# Editing a minibinder against PhoB

This site on the phosphate regulon transcriptional regulatory protein PhoB (SphR), from Actinomycetes, poses a mixed chemical problem. Aromatic and aliphatic side chains lie beside basic residues and a stretch of loop, so a binder has to cover nonpolar surface without stranding polar groups away from water. The binder here is a helical minibinder of 81 residues.

All structures and binding outcomes below are computed, not measured.

Target sequence: MPAVRRLQLGSLTIDTGRLTVEIDDEEVHLTPTELRILMLLTEEPGNVYSREKMAYTVWGYQWAGDSRVVDVHIQRLRKKIGSTRIETVRGFGYRFAG

Starting binder: QNRENLKMLAREIIEIIEEGEDPDESEAVYKAAEYIIKSPELRPILREVARERGKSYEELRRFLVRFIESYRRNGYLRWLQ

Here is the predicted structure of the unmutated complex.
Amino acid sequence: MPAVRRLQLGSLTIDTGRLTVEIDDEEVHLTPTELRILMLLTEEPGNVYSREKMAYTVWGYQWAGDSRVVDVHIQRLRKKIGSTRIETVRGFGYRFAG
Amino acid sequence: QNRENLKMLAREIIEIIEEGEDPDESEAVYKAAEYIIKSPELRPILREVARERGKSYEELRRFLVRFIESYRRNGYLRWLQ
């Protein structure tokens, strides 16, 4: 029985059951979109996700806007959990780096 | 389907605009606001968001238009009171 309720990534803890995120045991508030992005990026740490793939995953294939709106949420997420944890892979997208 | 996800996007963009300016976010937020207001398929969603916020659709639409116009003129700006 899988028990991936708490994913520990260095000082970052993601509780997928409670939908909470902690840095060094202090809770960090994420919006639903920020949390979905973080969960996607941490499904396979190190995987590169294009903006289009991220937008499709979070908002669905009916999203016809500019996928660069993902950048707004990435920037806000970085401010909340640390700018080095999410790496921009120029020309390709984003990945969780640690 | 994806309706709830798009509603969440619209709500969040409006909240980001209301929080105030971050110059690094301004272009992306502007483009999202443009998409939201120009897309006929998002009109019912925007009506729902307006209702949730105790506003008429026209009030919320005008708020977004004012932001878009301010960005086009100045390159960014939170101007809400």

Each trial edits the baseline, meaning the best design so far, and edits carry forward only when they improve on it. Edited positions always belong to the binder. The first baseline is the starting design, which has no reliably predicted position on the target.

## Trial 1: N2I/M8F/E12T

N2I changes a loop residue, while M8F and E12T change helix 1; none of the old residues has assignable contacts. Predicted binding after these edits is weaker. The variant cannot be placed reliably either, so no contacts explain the decline.

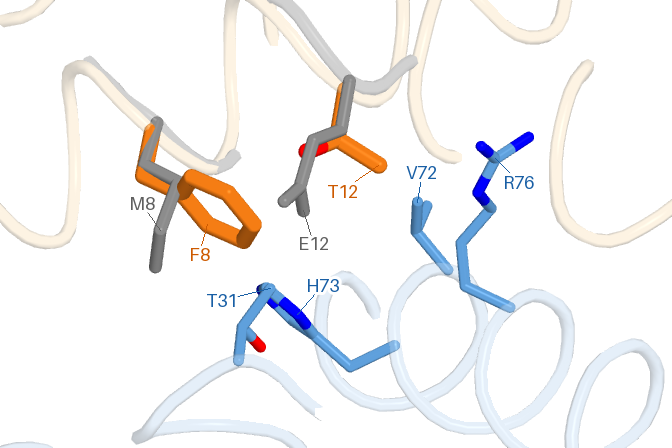
M8F/E12T near target T31, V72, H73 and R76, with the old binder laid onto the new pose, old side chains gray, new ones orange and target residues blue. In every panel, a dashed line is a polar contact in that particular model; the description keeps to bonds found in a majority of the models.

## Trial 2: M8L/E12R

M8L puts a branched side chain on helix 1 and E12R reverses a charge, again with no known contacts to start from. The mutant should bind the target less avidly than the baseline. Its placement remains uncertain, leaving the cause open.

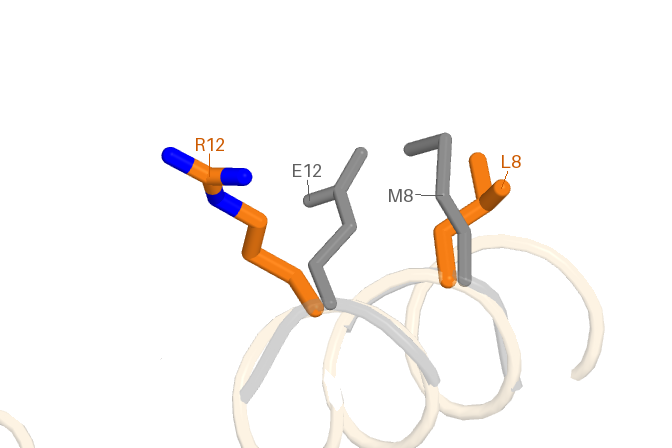
M8L/E12R, with the old binder laid onto the new pose and no target residue close enough to draw.

## Trial 3: L9F/E69R

Consider L9F in helix 1 and E69R in helix 4, where neither old residue has a defined partner. Relative to the baseline, predicted affinity is greatly raised.

The binder now takes a definite position, with F9 nestled against target W59, W63 and V69. Binder R69 makes no lasting contact. The fit of an aromatic ring against the tryptophans is the likelier explanation, although the edits are not tested separately. Both carry forward into the new baseline.

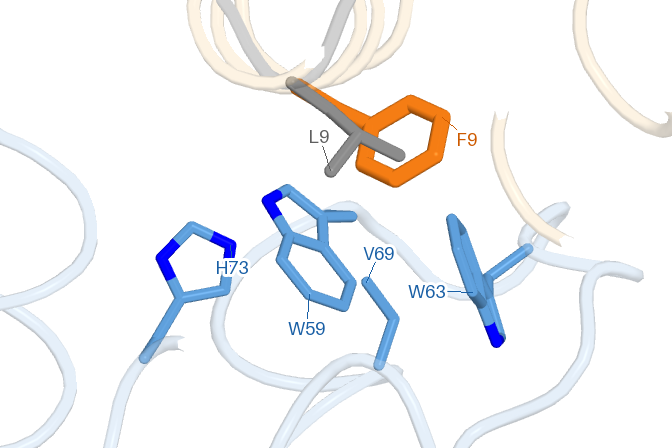
L9F with target W59, W63, V69 and H73.

## Trial 4: F9L/Y35F/K38R

F9L removes the ring that meets target W59, W63 and V69. Y35F alters a helix 2 tyrosine that lies along target W63, A64 and G65 and hydrogen-bonds to the A64 backbone. K38R changes a residue with no regular partner.

Predicted binding after these edits is much weaker, and the complex is no longer well defined. Returning to leucine plausibly undoes the earlier gain, though losing the tyrosine hydroxyl may also matter.

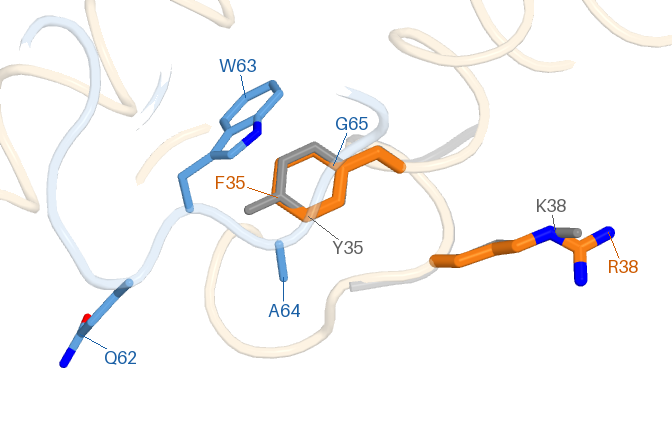
Y35F/K38R near target Q62, W63, A64 and G65, with the variant laid onto the earlier pose.

## Trial 5: F9V/E12Q/E25H

F9V shrinks the side chain facing the target tryptophans. E12Q neutralizes a glutamate hydrogen-bonded to the side chain and backbone of target T33. E25H replaces one that rests on target V72 and forms a salt bridge with R76.

The mutant should bind far less avidly than the baseline. No dependable arrangement emerges, perhaps because nonpolar and polar anchors are disturbed together.

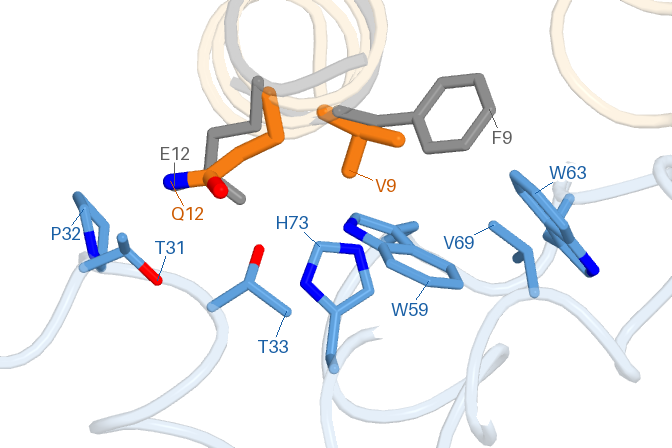
F9V/E12Q near target T33, W59, W63 and V69, with the variant laid onto the earlier pose.

## Trial 6: F9I/D22E/V29Y

Consider F9I at the tryptophan patch, with D22E and V29Y, whose old residues only graze target K79 and V72, respectively. Relative to the baseline, computed affinity is greatly lowered. The binder's position becomes uncertain. Isoleucine is hydrophobic but lacks a flat aromatic face, which may account for the loss; a bulky tyrosine at position 29 could also interfere.

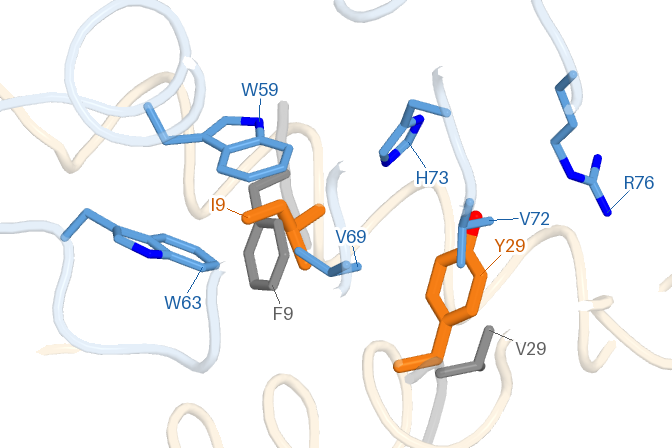
F9I/V29Y near target W59, W63, V69 and V72, with the variant laid onto the earlier pose.

## Trial 7: N5L/E12S/Y35L

N5L replaces a helix 1 asparagine that hydrogen-bonds to target R36 and touches W59. E12S shortens the partner of target T33, and Y35L removes the ring lying along the target loop.

Modelled binding after these edits is much weaker, with no trustworthy placement. Leucine side chains cannot hydrogen-bond and serine has little reach, so several polar links are probably lost at once.

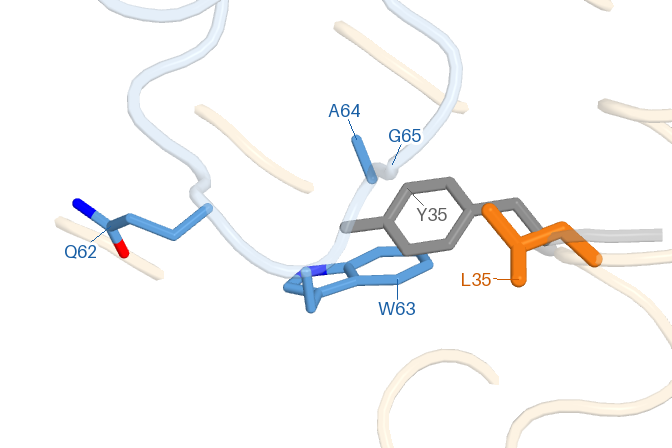
Y35L with target Q62, W63, A64 and G65.

## Trial 8: N5G/M8L

N5G deletes the side chain that meets target R36 and W59, while M8L replaces a methionine resting against target P32 and R36. The mutant should bind less avidly than the baseline.

G5 only brushes target V58 and W59, and L8 sits against P32 and W59. Binder E12 gains contact with target H73, but N2 loses its hydrogen bond and packing with target Q62, and Y35 loses its bond to the A64 backbone. A small shift in seating may be costing these polar interactions.

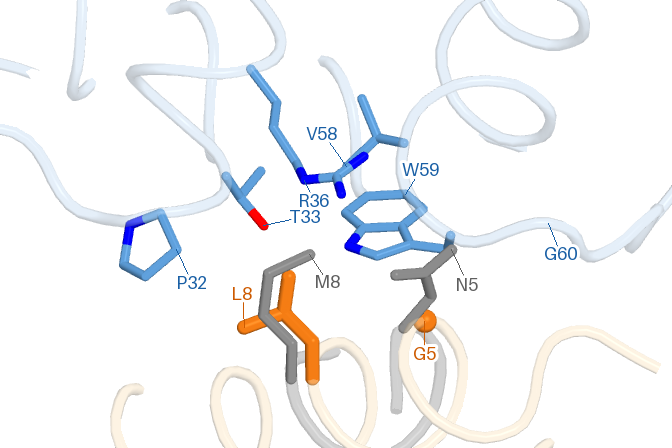
N5G/M8L with target P32, R36, V58 and W59.

## Trial 9: N2M/E19Y/A28N

Consider N2M/E19Y/A28N. Binder N2 touches and hydrogen-bonds to target Q62, E19 in helix 1 forms a salt bridge with target R76, and A28 in helix 2 skims target R68, V69 and V72.

Relative to the baseline, expected affinity is greatly lowered, and the variant has no clear docking position. Removing an acid beside R76 is a plausible cause, as is crowding at position 28.

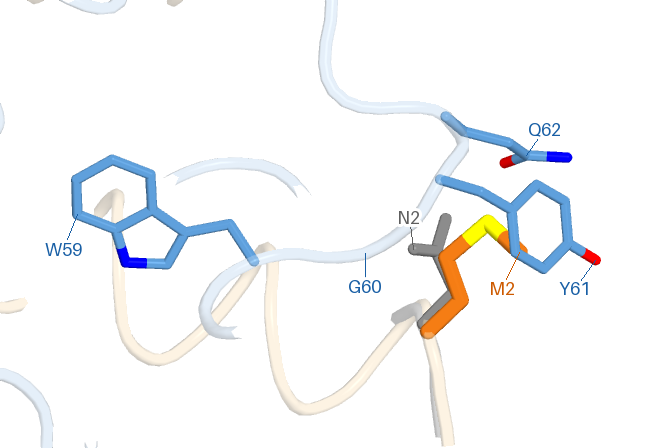
N2M near target W59, G60, Y61 and Q62, with the variant laid onto the earlier pose.

## Trial 10: M8W/F9Y/A28L

Each edit adds bulk: M8W beside target P32 and R36, F9Y at W59, W63 and V69, and A28L where alanine scarcely reaches the target. Predicted binding after these edits is weaker.

W8 keeps the methionine's partners, and L28 now presses on target R68 and V72. Y9 retains the tryptophans but loses V69. Its hydroxyl may suit this nonpolar patch poorly, though the other edits could share responsibility.

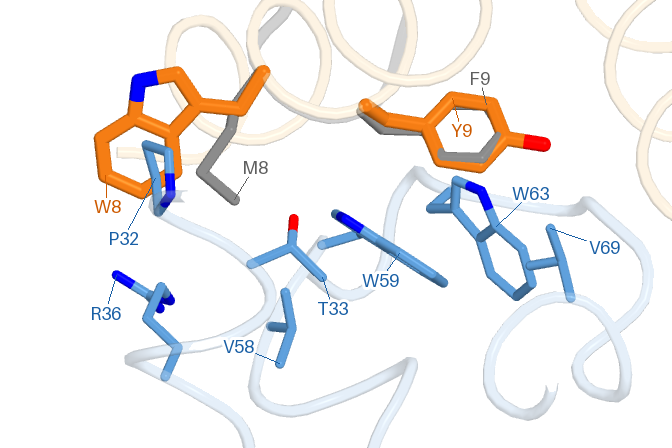
M8W/F9Y with target P32, R36, W59, W63 and V69.

## Trial 11: N5G/M8L/K31R

N5G and M8L again alter the residues facing target P32, R36 and W59. K31R changes a helix 2 lysine lying near the like charge of target R68. The mutant should bind more avidly than the baseline.

G5 lightly touches target V58 and W59, L8 rests on P32 and R36, and binder R31 remains near target R68. N2 loses its hydrogen bond to target Q62, but Y35 keeps its bond to A64. Comparison with trial 8 isolates K31R as the helpful edit in this background, although its contacts do not explain why, since the like charges persist. All three edits enter the new baseline.

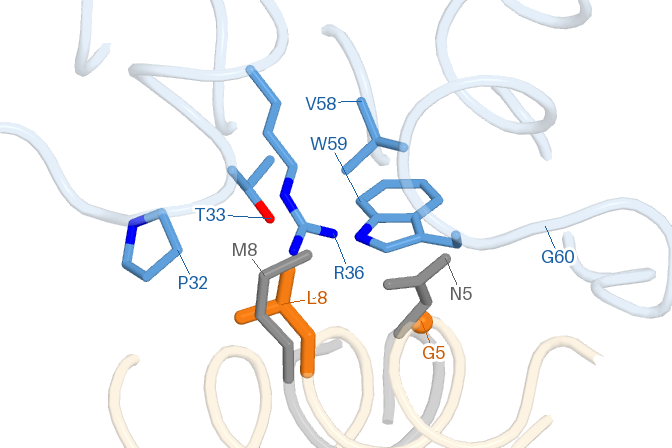
N5G/M8L with target P32, T33, R36, V58 and W59.

## Trial 12: N2S/K7L

Consider N2S, at a residue touching target Q62, and K7L, at one with no consistent contact. Relative to the baseline, predicted affinity is about unchanged. S2 makes only glancing contact with Q62 and L7 finds no partner, suggesting that close packing on Q62 is dispensable. Neither edit is kept.

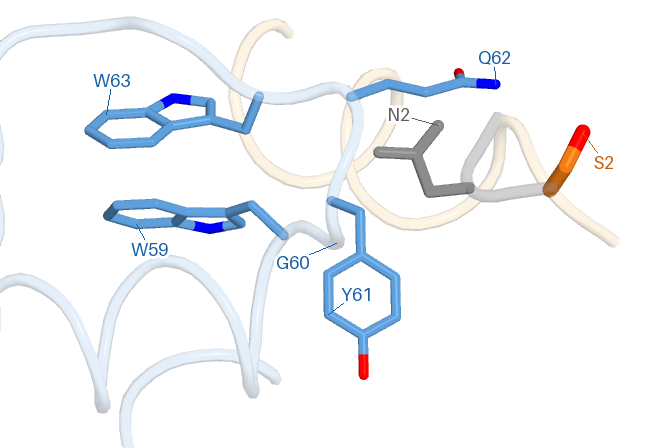
N2S with target W59, Y61, Q62 and W63.

## Trial 13: F9R/E25A

F9R puts a charge where the ring meets target W59, W63 and V69, while E25A removes the glutamate engaging target V72 and R76. Computed binding after these edits is much weaker, and the binder cannot be positioned with confidence. The cost of burying arginine and the loss of a salt bridge are both likely contributors.

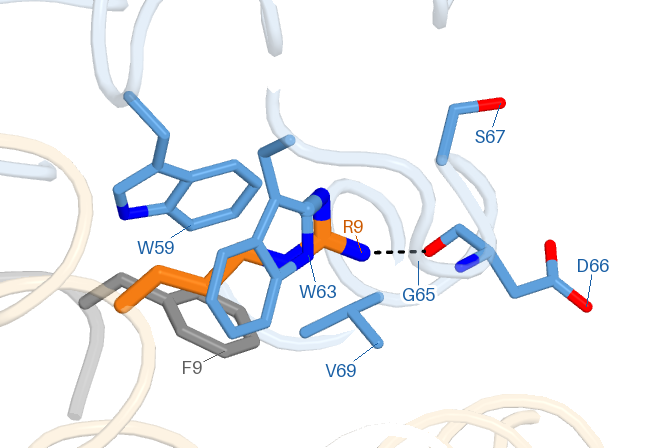
F9R with target W59, W63, D66 and V69.

## Trial 14: L6M/F9I/Y35A

L6M, F9I and Y35A all change residues that contact target W63, the first two from helix 1 and the third from helix 2. The mutant should bind far less avidly than the baseline.

I9 still reaches target W59, W63 and V69, but M6 merely grazes Y61 and A35 keeps only W63. Binder E12 loses its bond to the T33 backbone, among other losses, and new contacts such as binder L42 with W63 do not compensate. Touching the same residues probably cannot replace a close fit around the tryptophan and its loop.

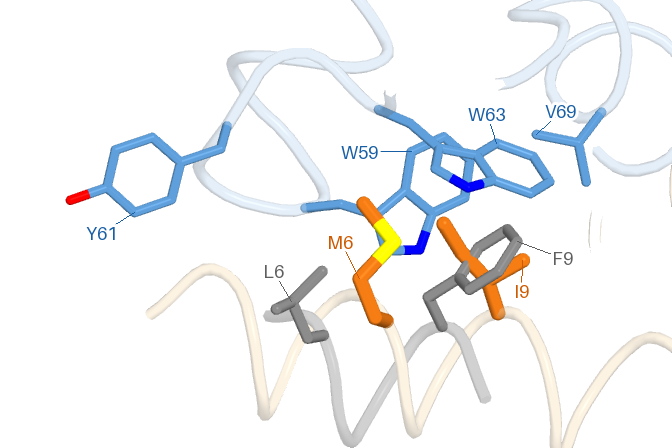
L6M/F9I with target W59, Y61, W63 and V69.

## Trial 15: E12Q/R31N

Consider E12Q, at the hydrogen-bonding partner of target T33, and R31N, which removes the positive charge near target R68. Relative to the baseline, modelled affinity is greatly lowered, with no reliable bound arrangement.

T33 lies near the start of a helix, where exposed backbone NH groups generally favor a carboxylate over a neutral amide. Position 31 is also sensitive, however, so either edit could be responsible.

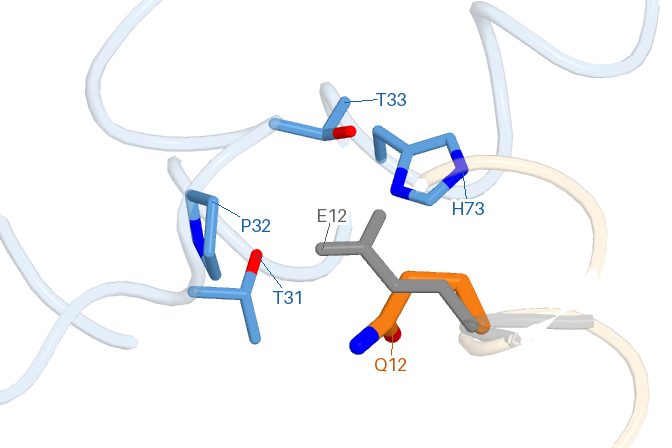
E12Q near target T31, P32, T33 and H73, with the variant laid onto the earlier pose.

## Trial 16: N2S/L6M/I16V

N2S, L6M and I16V alter residues lying against target Q62, W63 and R76, respectively. Predicted binding after these edits is much weaker.

Each new residue keeps that partner, binder V16 and V29 gain contact with target V72, and L8 loses target R36. These modest changes do not explain so large a drop. Because N2S is tolerated in trial 12, suspicion falls on L6M, I16V or both.

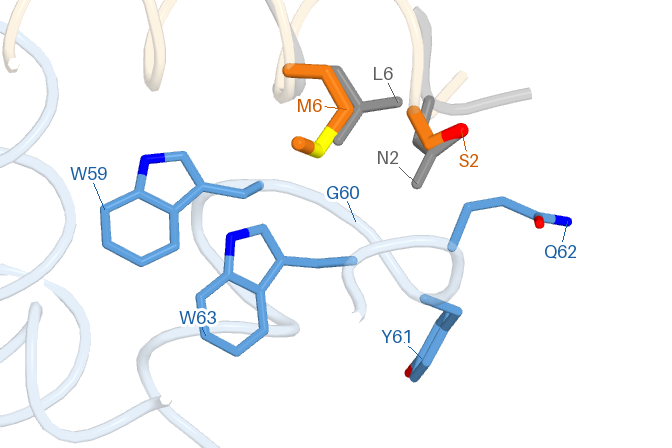
N2S/L6M with target W59, Y61, Q62 and W63.

## Trial 17: E27A/Y35L

E27A removes a helix 2 acid at the fringe of target R68. Y35L replaces the tyrosine that covers target W63 to G65 and bonds to the A64 backbone. The mutant should bind far less avidly than the baseline.

A27 has no persistent contact and L35 retains only W63. Binder L6, L8 and E12 pick up target Y61, W59 and H73, respectively, while N2 leaves Q62. A poorer hold on the loop is a likely cause, and losing negative charge near R68 may add to it.

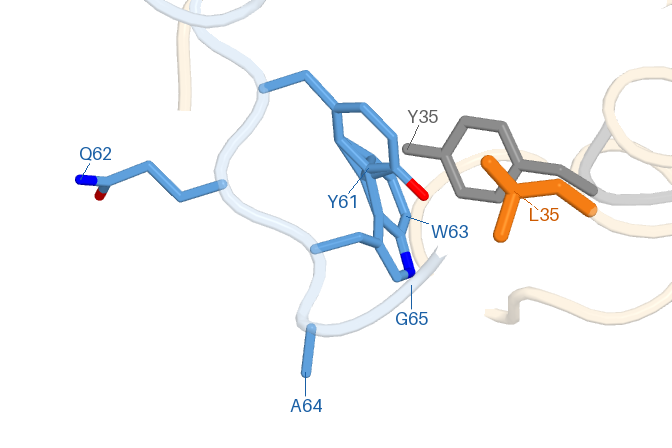
Y35L with target Y61, W63, A64 and G65.

## Trial 18: E12D/Y35L

Consider E12D, which shortens the acid bonded to target T33, with Y35L at the target loop. Relative to the baseline, predicted affinity is lowered.

D12 keeps a hydrogen bond to T33 and touches target H73, but loses the backbone bond. L35 meets target Y61 and W63 without bonding to A64, and binder L6 and F9 both lose W63. The decline is milder than in the other Y35L trials. Retaining acids at both positions 12 and 27 may help, as may new contacts from binder L8 to target T33 and A28 to R68.

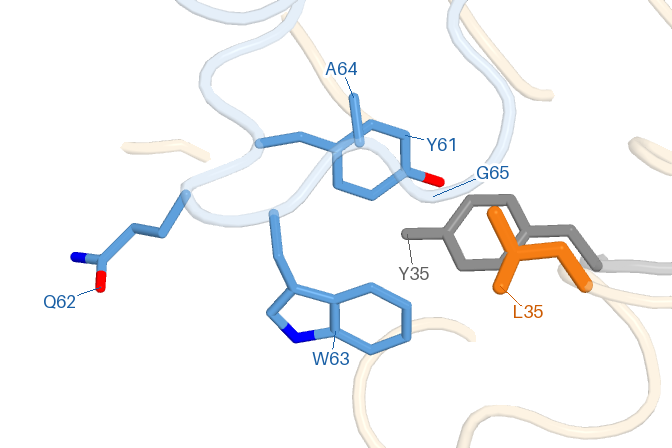
Y35L with target Y61, Q62, W63, A64 and G65.

## Trial 19: E12Q/E25D/A28L

E12Q neutralizes the partner of target T33, E25D shortens the acid reaching target V72 and R76, and A28L enlarges a residue skimming R68, V69 and V72. Expected binding after these edits is much weaker, and no dependable complex emerges. Every variant carrying E12Q behaves this way, which suggests that the charge matters, although that edit never appears alone.

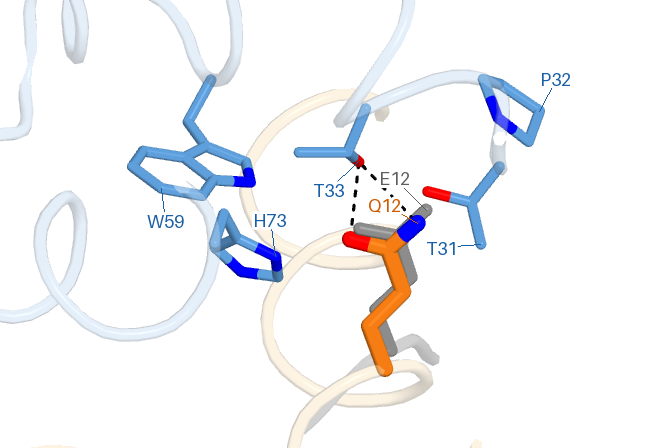
E12Q with target T31, P32, T33, W59 and H73.

## The best design

The best design comes from trial 11 and carries N5G/M8L/L9F/K31R/E69R. It is predicted to bind far more strongly than the starting design, with a confidently modelled interface.

Final binder: QNREGLKLFAREIIEIIEEGEDPDESEAVYRAAEYIIKSPELRPILREVARERGKSYEELRRFLVRFIRSYRRNGYLRWLQ

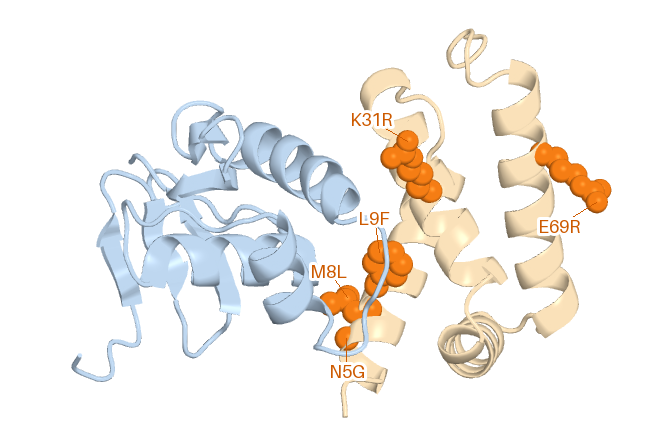
The whole final complex, with the target pale blue, the binder pale orange and side chains that differ from the start shown as orange spheres.

## What this target wants from a binder

The predictions favor a nonpolar center built on phenylalanine at binder position 9, set against target W59, W63 and V69. Binder L6 and Y35 also cover W63, and the tyrosine adds a hydrogen bond to the A64 backbone. A nonpolar residue at position 8, such as leucine or methionine, covers target P32 and R36.

Around this center, they favor acids: binder E12 bonded to target T33, E19 and E25 paired with target R76, and D22 paired with K79. Binder I16 also rests against R76. At position 31, arginine does better than lysine in the background tested, despite the neighboring positive charge. Positions 2 and 7 appear more forgiving.

The predictions argue against replacing F9 with an aliphatic, charged or hydroxyl-bearing residue, stripping Y35 of its ring or hydroxyl, and neutralizing or shortening the interface glutamates. Even conservative changes at L6 and I16 look risky. These cautions come from combined edits, so they are firmest where the pattern recurs, at positions 9, 12 and 35.